Biochemist: The target is a Penicillium membrane-associated, eicosanoid/glutathione metabolism (MAPEG) protein.

Target sequence: MSALLTTLGLRAAPGQVAANHASALLVVNWFFAYILTSPRGAKIRLGLDHNVNPREDLTTYGEAAVQSGKITRRALDQLKRQTSAHANVQEGFTLFVAAILVSLYAGLPNETINTIGVWYSVSRVAYHLFYVKIETHSLSFLRSAAWWSGNISCLYALVQASKKL

Starting minibinder: SLQATLAINQGLARILRTFISEVEKEIRETDSPGEIAFLKVLLFFFQLMLAVIENEIRKTKKEIKAAQ

Structural biologist: The structures and binding outcomes here are all predictions, with no experimental measurements behind them.

Biochemist: The first round mutates the binder with E26D and F45Y. What happens?

Structural biologist: Predicted binding is about the same, so the start remains the running best. In the binder's second helix, Tyr45 adds hydrogen bonds to the target's Ser123 and Ser149 but loses contact with Ala146. In its first helix, the shorter Asp26 trades packing against target Leu5 for hydrogen bonds to Ser2 and the Leu4 backbone. Gains and losses may cancel.

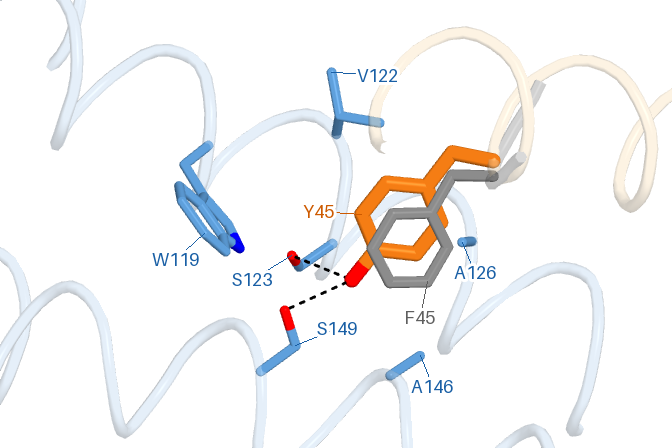
F45Y near target Ser123 and Ser149, with the old side chain gray, the new one orange and target residues blue. In every panel, a dashed line is a polar contact in that particular model; the text counts only contacts that most of the models share.

Biochemist: What about T30S with L39Y?

Structural biologist: They rank about level with the start and are dropped. Binder loop residue 30 goes from grazing the target to having no consistent contact. Tyr39 rests against target Leu5 as leucine did, so the larger ring finds no new partner.

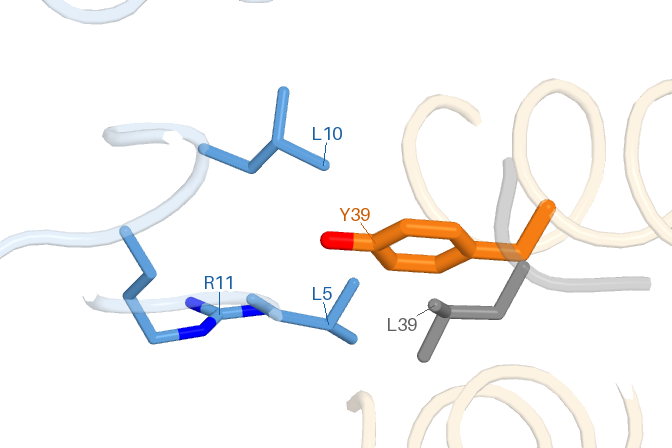
L39Y beside target Leu5, Leu10 and Arg11.

Biochemist: And T30G with L42I?

Structural biologist: The prediction hardly moves, and the start stays. The binder's Ile42 branches differently from leucine but still meets target Val122. Gly30 has no lasting contact, and elsewhere binder Leu39 loses target Leu5 while Glu26 gains a hydrogen bond to the target's Ser2 backbone.

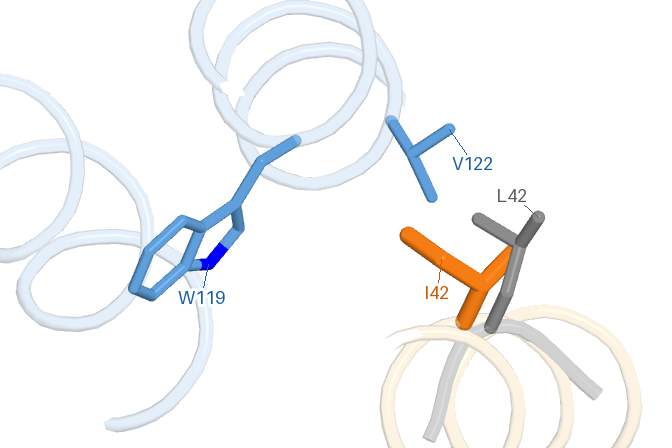
L42I beside target Trp119 and Val122.

Biochemist: How do E22W and F38Y fare?

Structural biologist: They are predicted to strengthen binding greatly and become the running best. The binder's Tyr38 keeps phenylalanine's packing against target Leu10, Thr115 and Trp119, and its hydroxyl allows a hydrogen bond to the Thr115 backbone. Trp22, like the glutamate before it, only brushes target Leu4. The new bond is a plausible explanation, though the mutations arrive together and neither can take sole credit.

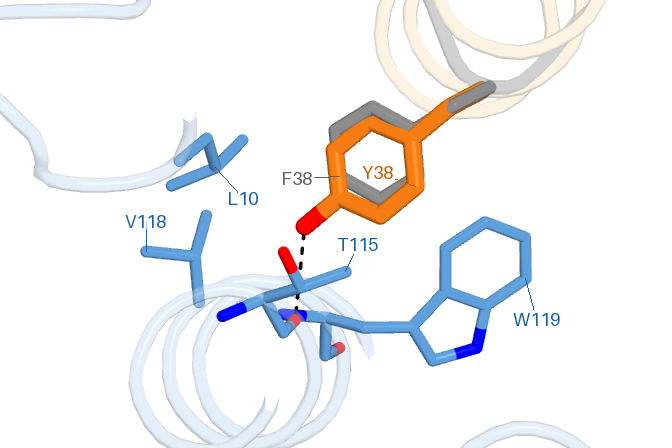
F38Y among target Leu10, Thr115 and Trp119.

Biochemist: From there, what do W22M and V41G do?

Structural biologist: That pair comes out ahead in the prediction and is carried forward. The binder's flexible Met22 settles against target Leu4, which tryptophan scarcely reached. Gly41 gives up most of valine's contact with target Trp119, but binder Leu42 and Phe45 now reach that ring. Removing the side chain may let its neighbours approach, although Met22 could matter as much.

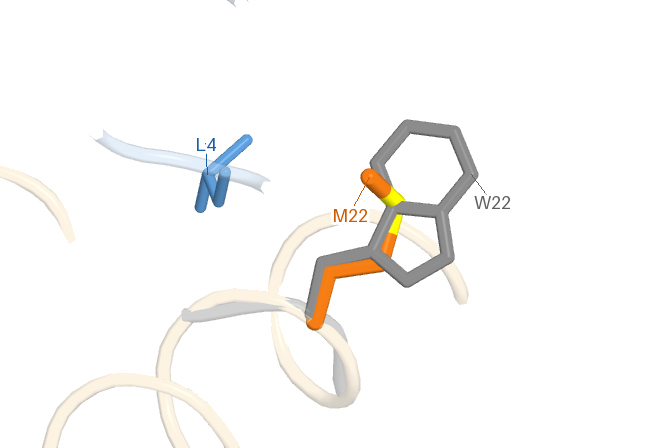
W22M next to target Leu4.

Biochemist: Next is E26D with E35R.

Structural biologist: Predicted binding is essentially unchanged, so neither is kept. Reversing the charge at binder position 35 exchanges a salt bridge with target Arg11 for one with Glu111, which may compensate. Asp26 still lies against target Ser2 and Leu5, though it keeps only part of glutamate's hydrogen bonding.

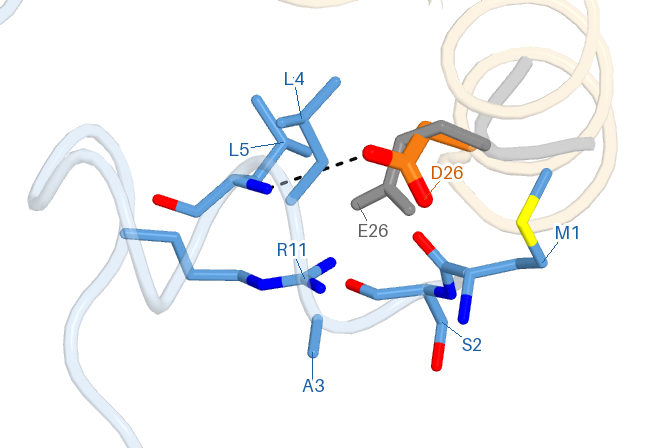
E26D near target Ser2, Leu4 and Leu5.

Biochemist: What comes of E35V and L48R?

Structural biologist: The variant ranks far lower and is set aside. It cannot be placed reliably on the target, so only the old contacts offer clues. Binder Glu35 paired with target Arg11, which valine cannot do, and Leu48 lay against target Phe130, where arginine would bring charge to a hydrophobic contact. Either or both could be responsible.

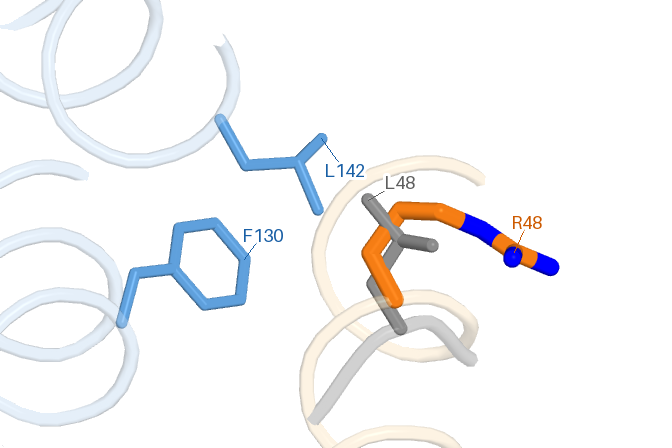
L48R with target Phe130 and Leu142.

Biochemist: And E26L together with T30H?

Structural biologist: They are predicted to weaken binding, so the running best holds. The binder's His30 gains a hydrogen bond to target Arg11, but Leu26 cannot reproduce glutamate's bonds to target Ser2 and the backbone of Leu4 and Leu5. Binder Glu35, Tyr38 and Leu39 also lose some packing. That stretch of target backbone may prefer a polar partner.

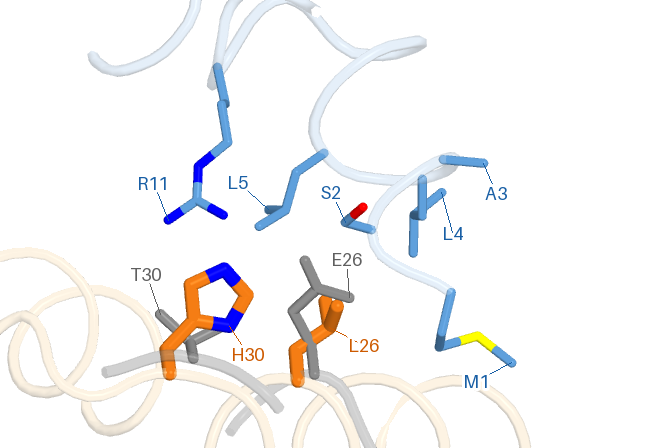
E26L and T30H near target Ser2, Leu4, Leu5 and Arg11.

Biochemist: How does the round with F45A and E56W go?

Structural biologist: It is predicted to impair binding severely and is discarded. No dependable arrangement of the complex emerges. Binder Phe45 spanned target Trp119, Val122, Ser123, Ala126 and Ala146, a surface alanine is too small to cover. Trp56 also puts a bulky ring where glutamate met target Lys133, so the cause is not isolated.

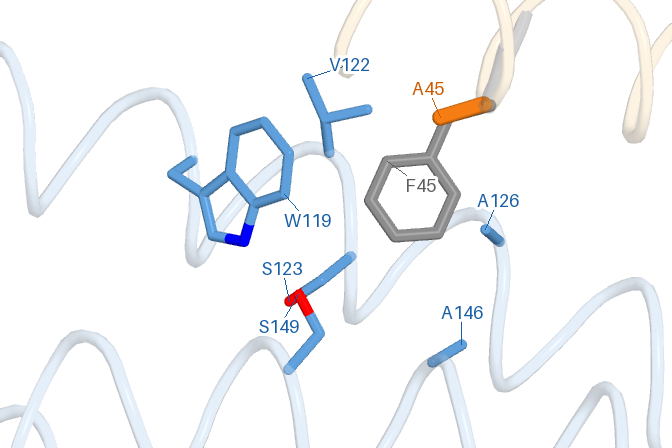
F45A, laid onto the earlier design's pose, with target Trp119, Val122, Ala126 and Ala146.

Biochemist: What about E35Q and E63D?

Structural biologist: They rank about even with the running best, which stays. The binder's neutral Gln35 loses the salt bridge to target Arg11, and its shorter Asp63 loses the one to Arg74. I infer that these peripheral charge pairs contribute little. That also casts more suspicion on L48R in the earlier round, without proving it.

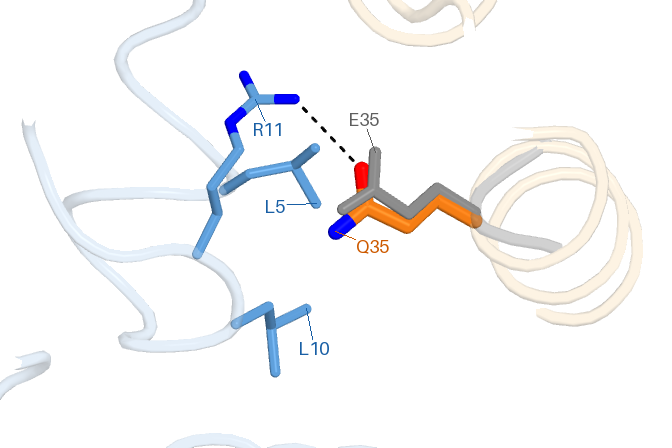
E35Q near target Leu5, Leu10 and Arg11.

Biochemist: Suppose the mutations are Y38F and L42M?

Structural biologist: That design comes out behind in the prediction and is not kept. Binder Phe38 occupies much the same patch but, lacking the hydroxyl, loses the hydrogen bonds to the backbone of target Thr115 and Trp119. Met42 shifts from target Val122 to Val118 while retaining Trp119. This fits a useful role for the tyrosine, though again a second mutation is involved.

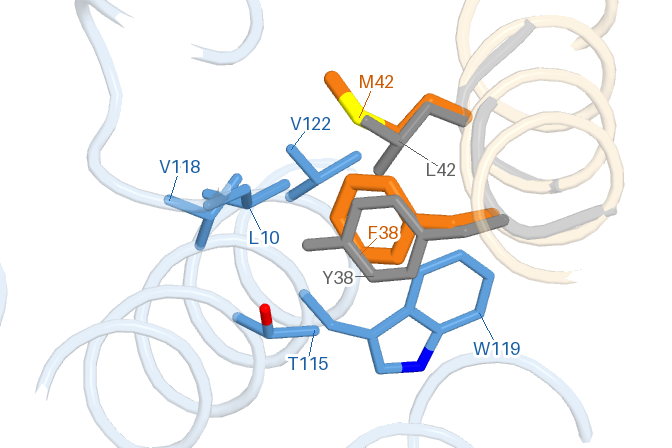
Y38F and L42M with target Thr115, Val118, Trp119 and Val122.

Biochemist: And L42Y with F45L?

Structural biologist: They are predicted to diminish binding sharply, and both are dropped. The variant's position is too uncertain to read contacts from. Binder Leu42 and Phe45 shared target Trp119 and Val122; tyrosine may crowd the first site, while leucine may cover the second poorly.

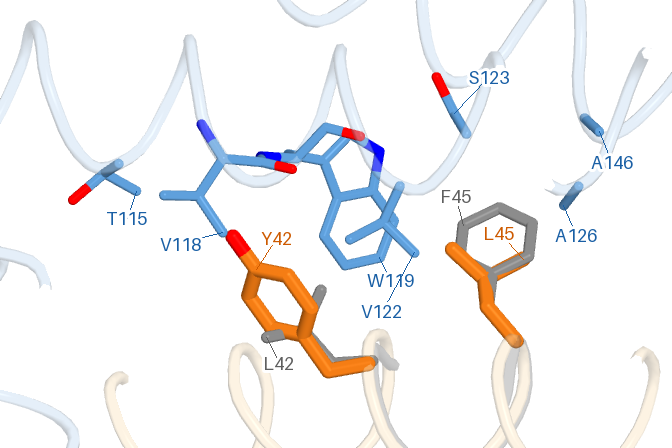
F45L and L42Y, laid onto the earlier design's pose, near target Trp119, Val122 and Ala126.

Biochemist: What do L12E and I53V give?

Structural biologist: They are predicted to improve binding, making a new running best. Binder Leu12 had no consistent partner, whereas Glu12 forms a salt bridge from the first helix to target Lys133. The smaller Val53 keeps target Leu129 and also touches Lys133. Nearby, binder Asn9 gains a hydrogen bond to that lysine, and Glu56 gains a salt bridge to target Arg74 and a hydrogen bond to Gln78. This polar network may explain the gain, with each mutation's share unknown.

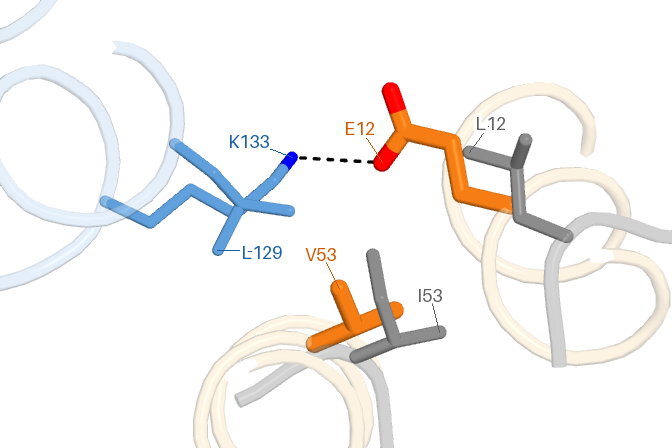
I53V and L12E beside target Leu129 and Lys133.

Biochemist: On that design, how do E26Q and F45Y do?

Structural biologist: There is no clear difference in the prediction, so neither is adopted. The binder's Gln26 preserves the hydrogen bonds to the target's Leu4 and Leu5 backbone, suggesting that charge is dispensable there. Tyr45 again bonds to target Ser123 and Ser149, perhaps only repaying the cost of taking its hydroxyl out of water.

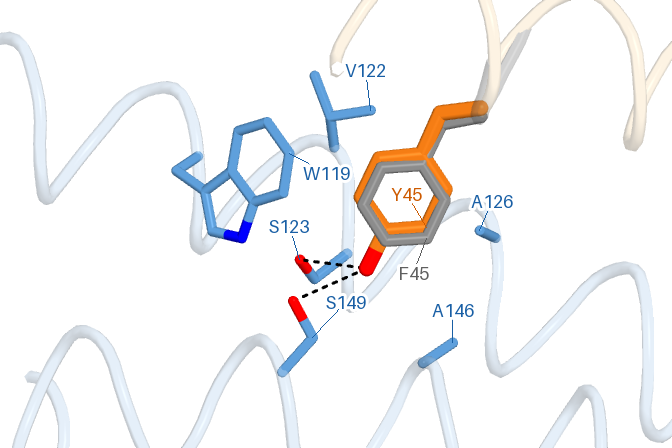
F45Y among target Trp119, Ser123, Ala146 and Ser149.

Biochemist: What about F45M and K59L?

Structural biologist: The ranking is roughly tied, leaving the running best in place. Binder Met45 keeps target Trp119, Val122 and Ser123 while losing Ala126 and Ala146, so a long, flexible hydrophobic side chain can apparently stand in for the ring. Leu59 removes both a salt bridge with target Glu135 and a likely repulsion from Arg74, which may offset each other.

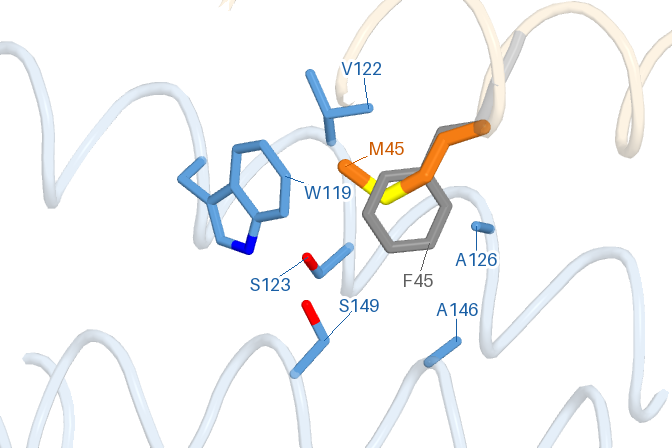
F45M with target Trp119, Val122 and Ser123.

Biochemist: And K25N with L42P?

Structural biologist: This pair falls far behind in the prediction and is rejected. Binder position 25 has no stable target contact either way. Pro42 still touches target Trp119 but loses Val122, and binder Tyr38 loses its packing on Trp119 and its hydrogen bonds to the target backbone. Proline lacks the amide hydrogen a helix relies on, so it probably distorts this stretch.

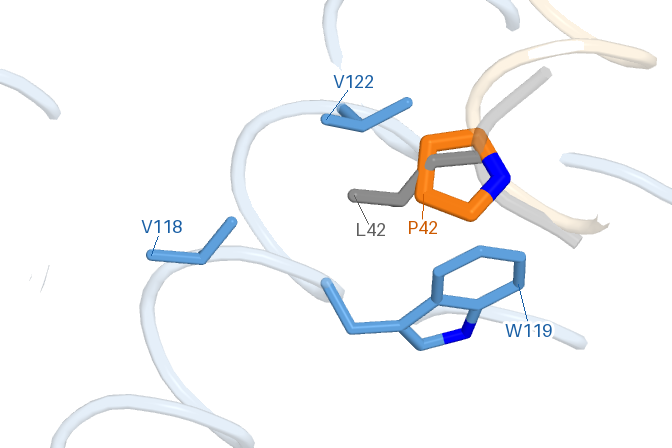
L42P beside target Val118, Trp119 and Val122.

Biochemist: Which design is best overall?

Structural biologist: The one carrying L12E, E22M, F38Y, V41G and I53V. It ranks far higher than the start, and its interface is predicted with confidence.

Its sequence: SLQATLAINQGEARILRTFISMVEKEIRETDSPGEIAYLKGLLFFFQLMLAVVENEIRKTKKEIKAAQ

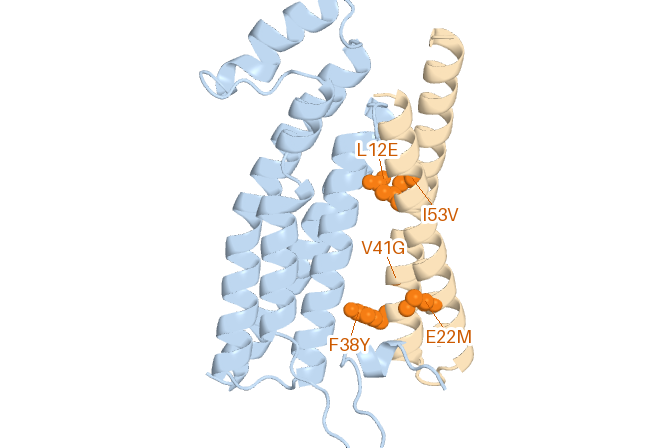
The whole final complex, with the target pale blue, the binder pale orange and side chains that differ from the start as orange spheres.

Biochemist: So what does this target want from a binder?

Structural biologist: The predictions favor a hydrophobic face on the binder's second helix, running along the target from Thr115 to Ile134. They favor tyrosine at 38 to reach the target backbone, leucine at 42, and phenylalanine, tyrosine or methionine at 45. Binder Leu48, Met49, Val52 and Val53 continue that face around target Leu129 and Phe130, and Gly41 is favored in combination with Met22.

At the edges, they favor a hydrogen-bonding side chain at binder position 26 for the target's N-terminal backbone, and Glu12, paired with Val53, near target Lys133. The salt bridges from binder positions 35, 59 and 63 look negotiable. Since the mutations come in pairs, the cautions are inferences: avoid proline or tyrosine at 42, alanine or leucine at 45, arginine at 48 and a nonpolar residue at 26.